# Minibinder variants against a rubrerythrin-family protein

A tyrosine, with its broad ring and hydrogen-bonding hydroxyl, stands out from a largely aliphatic helical patch on the target, a rubrerythrin diiron-binding domain-containing protein from Lachnospiraceae. A 94-residue minibinder meets this patch with helix 3, helix 4 and the loop between them. All structures and outcomes here are model predictions, plausible but untested by experiment.

Target sequence: MTEEIKNIFMEAQKGELDAVIMYNMLADAMGSENKEIAESLRKIAKDEGKHAAIFKKLTGEAVVPDDAQAKYVCGLLPAIGAKTLFANMAKGEYDSIEKFKGLQDEYPELRVIVEDEPKHGDALIKMSEITG

Starting binder: SSEEVEKLKKEVSKEVISELKKMLPKLGDDEELKKEVRKLIKMAKDVLKDPEISLEDVLGYMIGVAMRYKNNEDLFKLFIELLKKMSEVLDLAQ

In silico complex, binder last:
Amino acid sequence: MTEEIKNIFMEAQKGELDAVIMYNMLADAMGSENKEIAESLRKIAKDEGKHAAIFKKLTGEAVVPDDAQAKYVCGLLPAIGAKTLFANMAKGEYDSIEKFKGLQDEYPELRVIVEDEPKHGDALIKMSEITG
Amino acid sequence: SSEEVEKLKKEVSKEVISELKKMLPKLGDDEELKKEVRKLIKMAKDVLKDPEISLEDVLGYMIGVAMRYKNNEDLFKLFIELLKKMSEVLDLAQ
Repeated sequence: MTEEIKNIFMEAQKGELDAVIMYNMLADAMGSENKEIAESLRKIAKDEGKHAAIFKKLTGEAVVPDDAQAKYVCGLLPAIGAKTLFANMAKGEYDSIEKFKGLQDEYPELRVIVEDEPKHGDALIKMSEITG
Repeated sequence: SSEEVEKLKKEVSKEVISELKKMLPKLGDDEELKKEVRKLIKMAKDVLKDPEISLEDVLGYMIGVAMRYKNNEDLFKLFIELLKKMSEVLDLAQ
């Protein structure tokens, strides 16, 4: 594994762990009155945890997450509304797999991540439509 | 009224330009973040001049930058404030 590829995976590992915090905090913020959306967000959080474990296995190193992204997103929720927030988060999920282009042959472990992220995007679009 | 909403869109665009210009010198040596903020300034200026550049485009791009640069507290506070103001004007347009 080259140092460049290892850095890509280390950054992705942190991003996935930060996303676990973010999706769970968003699920808490949606509350019991939005139970279907909250459950979908927690399901995405579980997938992000599985992705982080894949990257940890590839890099052999642990990464410390933080709640900065979770704070941003939870601050955005009341500022711009759930519909707009989820639609923009979906774009991020669809775009997230581009950095793995050309790496899946050497690292077939990435395939589950590349398959999952568009499904997360689809789920967020559905949440945006439900909220609107 | 449609004319009143367009006036409000231009007013908030001017505020976005002004506040982002004040923020630029506070971003230190983060050249990638400065590049994103300069693009936001240009987009907000274009809202004033170009009917094809919408306030929605500025809002969407700013959300993307906010999500990528989560560790800058001063930028975070400014972006939340500006995004709220843009969203309020866009809600009136509906």

Each step alters the incumbent, the best design so far, and is compared with it. Residues belong to the binder unless marked as the target's.

## Helix 4 and the connecting loop

Step 1 is K84E, on helix 4, where the lysine rests against target A79. The substitution is expected to hurt, and the starting design stays. The model cannot place the variant reliably, so there are no new contacts to read. A negative charge may be unwelcome here.

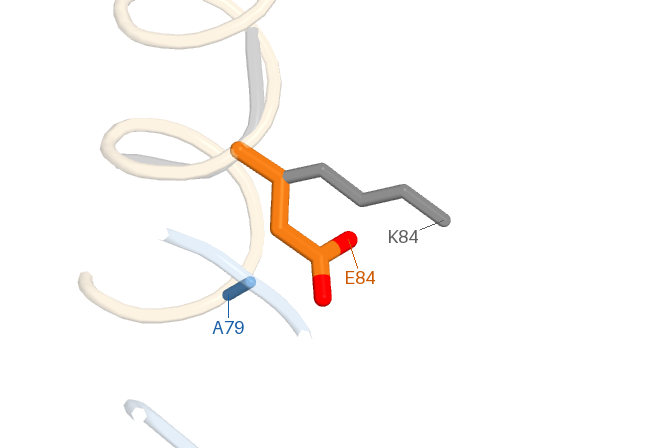
K84E beside target A79, with the variant overlaid on the earlier pose, the old side chain in gray, the new one in orange and the target in blue. The close-ups each come from a single predicted structure, whose polar contacts are dashed; the text counts only contacts that most of the models share.

Step 2, K70A, shortens a loop lysine that lies against target A68, Q69 and Y72. The variant is expected to be a far stronger binder and becomes the incumbent. Alanine keeps those contacts, and binder I80 now reaches target Y72. A methyl group probably suffices here, sparing the cost of confining a long, charged side chain.

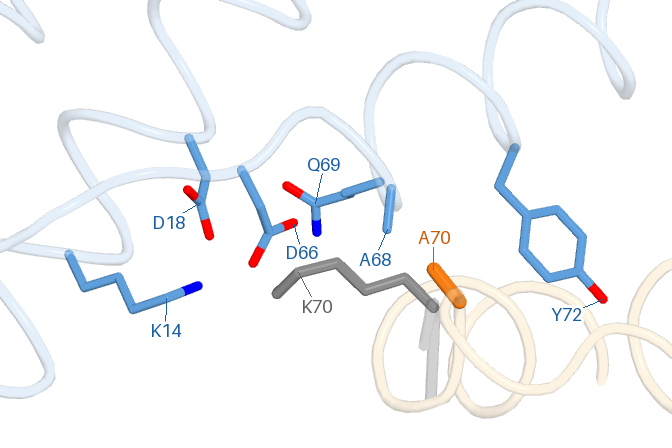
K70A among target residues including A68, Q69 and Y72.

## The polar edges

Step 3 makes G60N on helix 3, where glycine only grazes target N88. Predicted binding is about the same, so glycine stays. The asparagine hydrogen-bonds to target N88, but that bond may merely replace one with water.

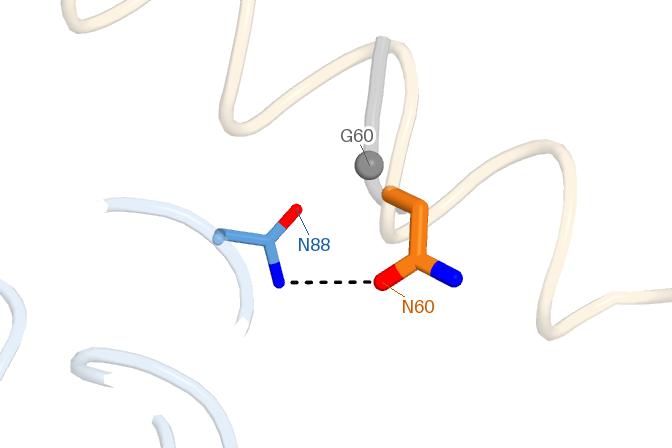
G60N and target N88.

In step 4, N71K replaces a loop asparagine in faint contact with target D66 and A68. The variant ties with the incumbent in silico and is set aside. Lysine forms a salt bridge with target D66 and leans on target A68. Desolvating and ordering it plausibly costs as much as the pairing returns.

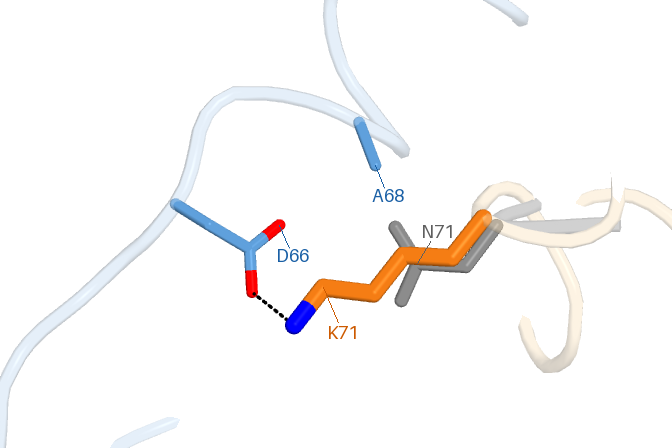
N71K with target D66 and A68.

## The hydrophobic center and its neighbors

Step 5 is I80Q. This helix 4 isoleucine sits against target Y72, G75 and L76. The variant underperforms in silico and is dropped. Glutamine trades that packing for a hydrogen bond to the backbone of target G75, while binder L83 meets target L76. A polar amide seems a poor exchange for hydrocarbon on this greasy surface.

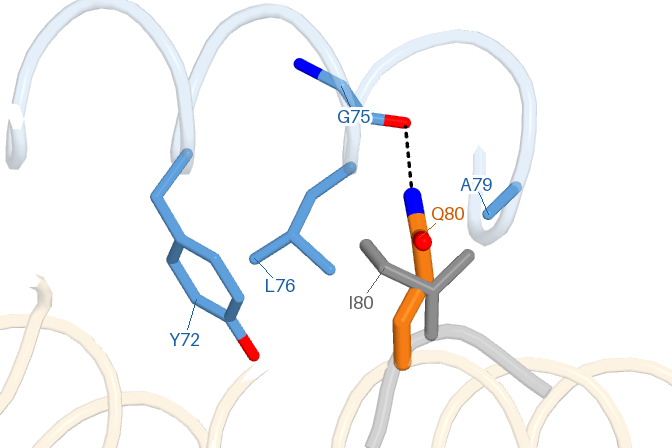
I80Q facing target Y72, G75, L76 and A79.

Step 6 combines N71Q and F76R. The asparagine brushes target D66 and A68, and the phenylalanine, on helix 4, lies against target K71 and Y72. Together the substitutions are expected to help, and both carry forward. Q71 hydrogen-bonds to target D66, R76 keeps contact with target Y72, and L83 settles against target L76. Glutamine's longer reach may contribute, but neither substitution is tested alone.

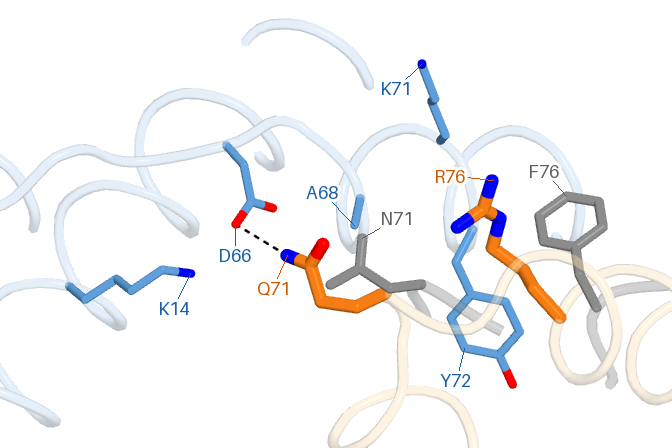
N71Q and F76R with target K14, D66, A68, K71 and Y72.

Step 7, L83S, replaces the helix 4 leucine that now touches target L76. The variant outperforms the incumbent by a wide margin in silico and takes its place. Serine only skims target L76 and I80, but contacts appear elsewhere: I63 with target L76, Q71 with target A68, and R76 with target K71. The leucine's bulk may have kept the rest of the binder from seating well.

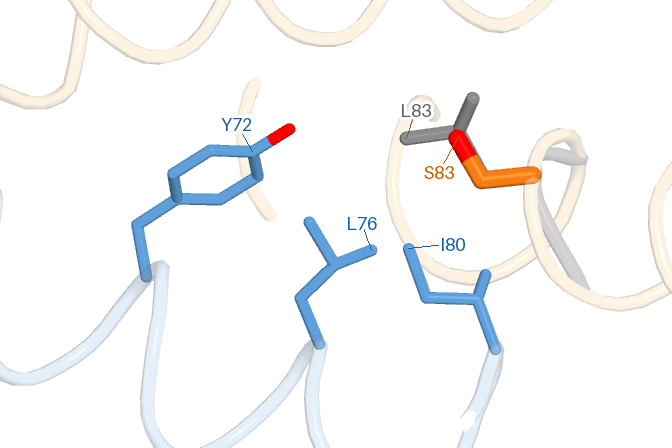
L83S near target Y72, L76 and I80.

Step 8 pairs I63V with Q71E. I63, on helix 3, contacts target L76 and N88, while Q71 hydrogen-bonds to target D66 and touches target A68. The result is expected to be a weaker binder and is not kept. Valine retains the same partners, whereas glutamate loses the hydrogen bond and scarcely reaches target A68. Repulsion from target D66 is a likely cause, though the smaller valine could share the blame.

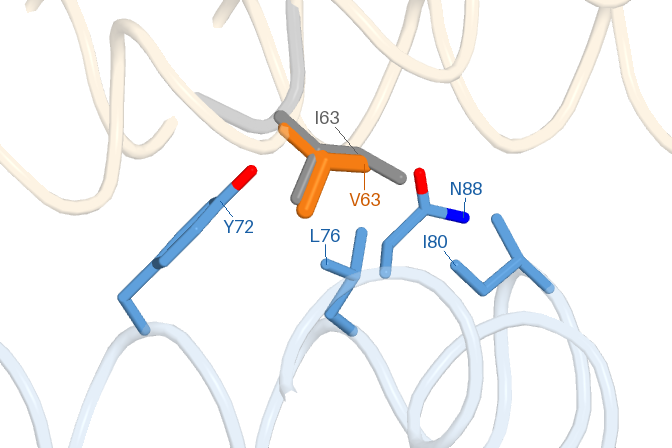
I63V with target Y72, L76, I80 and N88.

Step 9, A66G, removes a helix 3 methyl group that presses on target Y72. This is expected to help, and the variant becomes the incumbent. Glycine hardly touches the tyrosine, which now hydrogen-bonds to the backbone of binder M62 and I63. Glycine usually costs helix stability, but here it seems to clear a path for the tyrosine's hydroxyl.

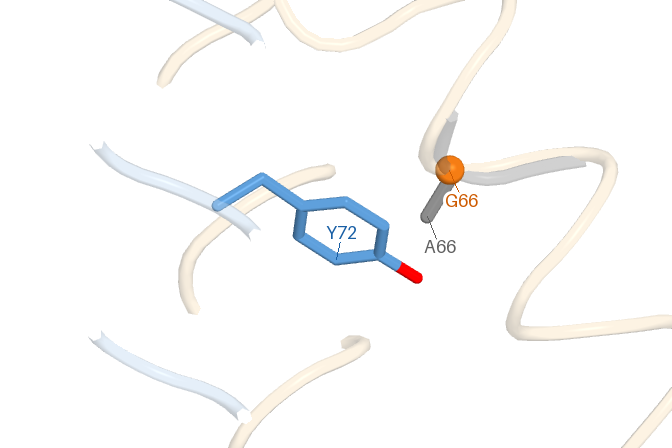
A66G beside target Y72.

## Position 87 and the rim

Step 10 brings M62V and S87F. M62, on helix 3, bonds to target Y72 through its backbone, and S87, on helix 4, touches target I80. No net effect is expected, and neither is retained. V62 keeps the hydrogen bond, as suits a backbone interaction. F87 covers target I80 and T84, and F79 meets target Y72. The contacts do not explain why this added packing brings no gain.

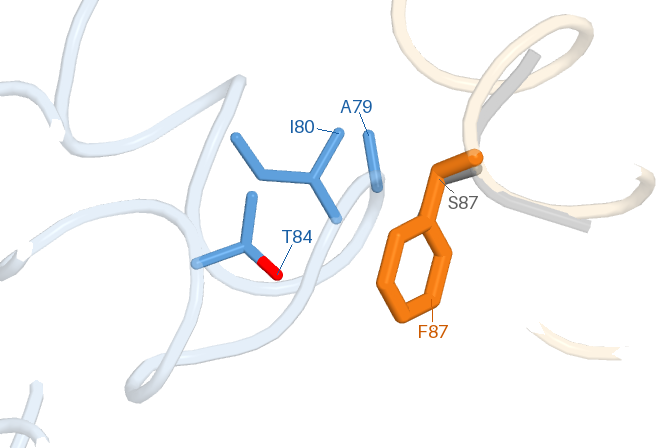
S87F with target A79, I80 and T84.

Step 11 tries S87N at the same serine beside target I80. The variant performs comparably in silico, leaving the incumbent in place. Asparagine keeps the contact and adds a hydrogen bond to the backbone of target I80. Competition from water may cancel its value.

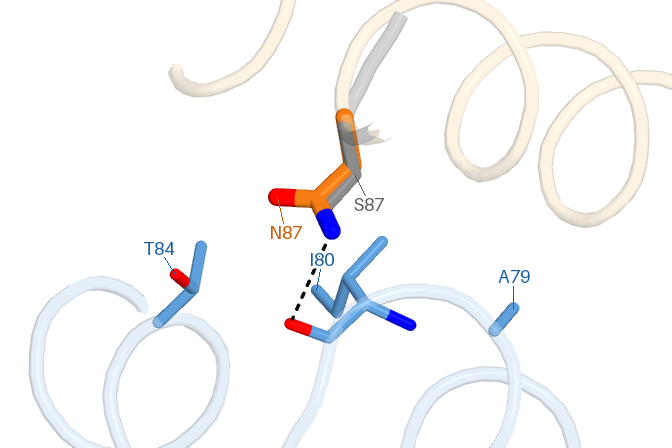
S87N near target A79, I80 and T84.

In step 12, S87L puts an aliphatic side chain where serine meets target I80. It is expected neither to help nor to hurt, so serine remains. Leucine also rests on target I80, while binder I63 loses contact with target L76. Any local benefit may be offset by that loss.

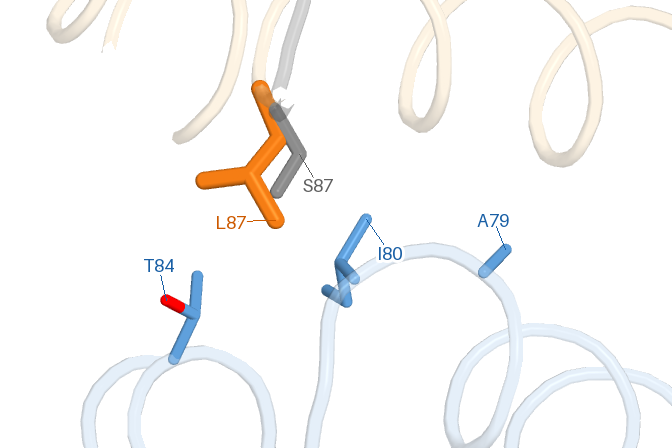
S87L alongside target A79, I80 and T84.

Step 13 joins G60K and Q71R. The glycine grazes target N88, and the glutamine lies against target D66 and A68, hydrogen-bonding to the aspartate. Expected binding is essentially unchanged, and the pair is set aside. K60 still only brushes target N88, and A70 gains contact with target Y72. R71 keeps the packing and forms a salt bridge with target D66, but it also approaches target K14, so attraction and repulsion may balance.

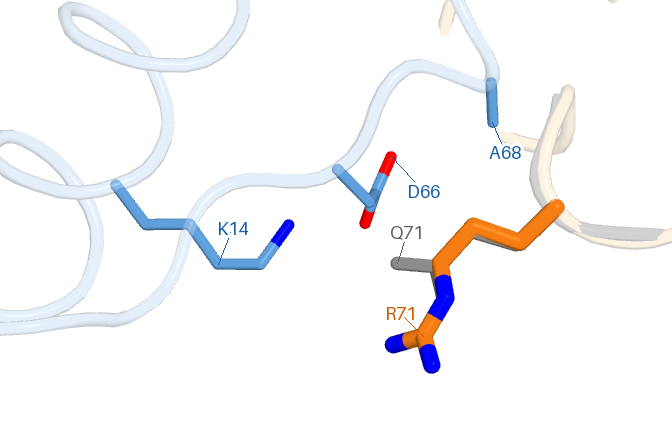
Q71R with target K14, D66 and A68.

Step 14 makes Q71K and L90I. Q71 has the same hold on target D66 and A68, while L90, on helix 4, has no lasting contact with the target. The variant draws level in silico and is not adopted. Lysine keeps the packing without the hydrogen bond, and I90 stays out of steady contact. This suggests that the bond to target D66 is dispensable.

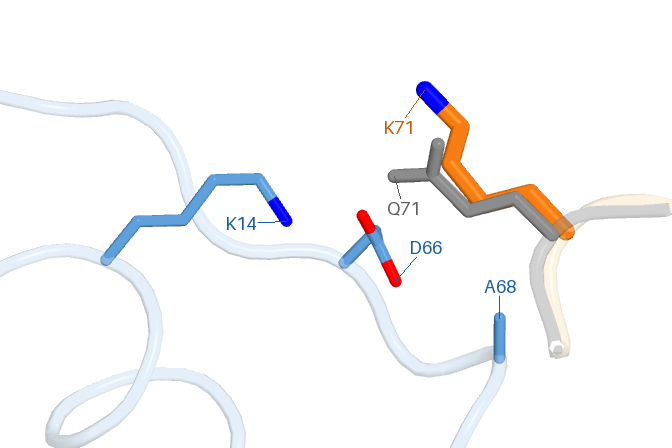
Q71K near target K14, D66 and A68.

Step 15 is R76W. The arginine lies along target K71 and Y72, close to that lysine's positive charge. The variant is expected to bind about as well, and arginine stays. Tryptophan keeps both partners and removes the like-charge pairing, but M62 loses its bond to target Y72 and Q71 slips off target A68. These effects may cancel.

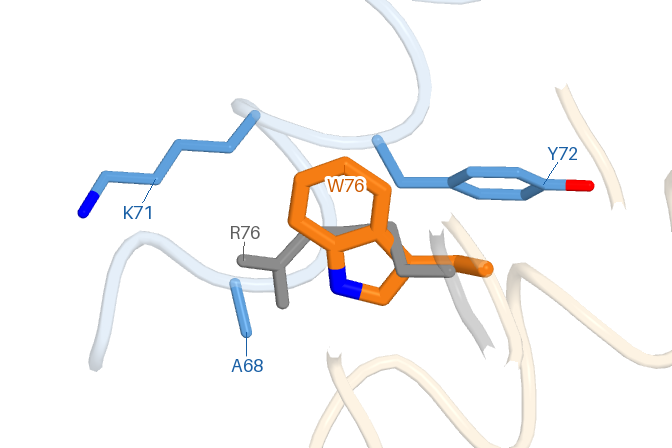
R76W with target A68, K71 and Y72.

Step 16 applies K84Q and S87D, at residues touching target A79 and I80 respectively. In silico there is little difference, and the incumbent stands. Each new side chain keeps its predecessor's partner. Unless the substitutions compensate for each other, position 84 does not need a positive charge.

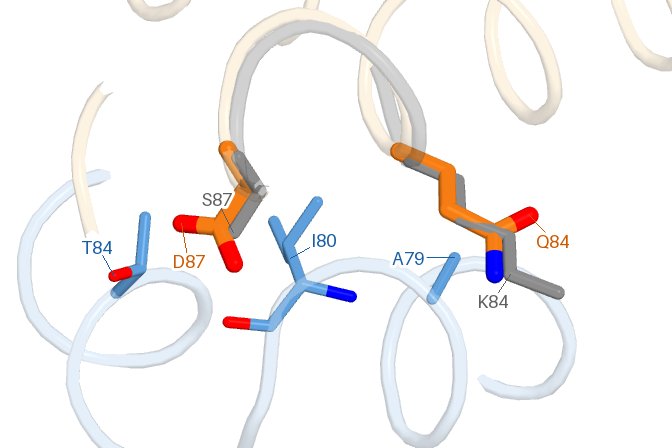
K84Q and S87D with target A79, I80 and T84.

Step 17, S87M, places a long, flexible side chain where serine touches target I80. It is expected to make no real difference and is not kept. Methionine spans target I80 and T84, as phenylalanine does. Covering more of this edge appears to add little.

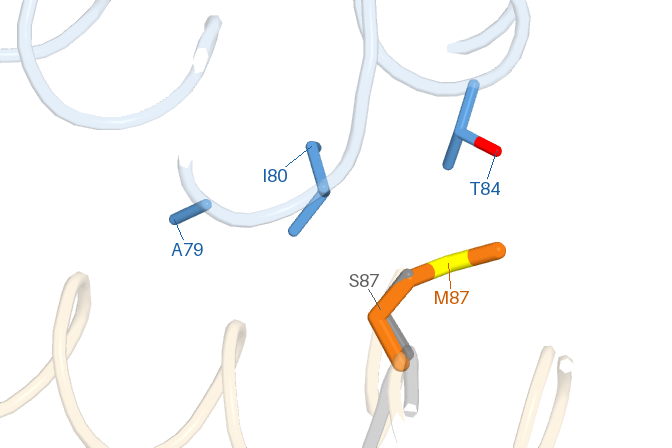
S87M beside target A79, I80 and T84.

## The whole interface

The best design overall is the incumbent from step 9, carrying A66G, K70A, N71Q, F76R and L83S. It is expected to be a far stronger binder than the start, and its interface is modelled with confidence.

Final binder: SSEEVEKLKKEVSKEVISELKKMLPKLGDDEELKKEVRKLIKMAKDVLKDPEISLEDVLGYMIGVGMRYAQNEDLRKLFIELSKKMSEVLDLAQ

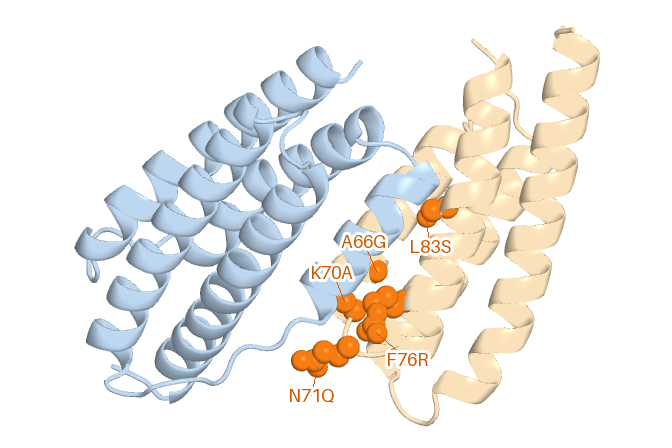
The final complex, with the target in pale blue, the binder in pale orange and the side chains that differ from the start as orange spheres.

The predictions favor a close hydrophobic fit around target Y72 and L76. Binder I80 covers target Y72, G75 and L76, and I63 lies against target L76, I80 and N88. M67, never varied, contacts target M22, Q69, Y72 and V73. Around these anchors, small side chains are preferred: alanine at 70 and serine at 83 give the largest predicted gains, and glycine at 66 appears to let target Y72 reach the helix 3 backbone.

The rim is more permissive. Glutamine, lysine or arginine can face target D66 from position 71, arginine or tryptophan serves at 76, and position 87 accepts polar, acidic and hydrophobic residues with no predicted gain over serine. The predictions argue against glutamine in place of the hydrophobic residue at 80, glutamate at 84 and probably at 71, and a return to the larger side chains at 66, 70 and 83.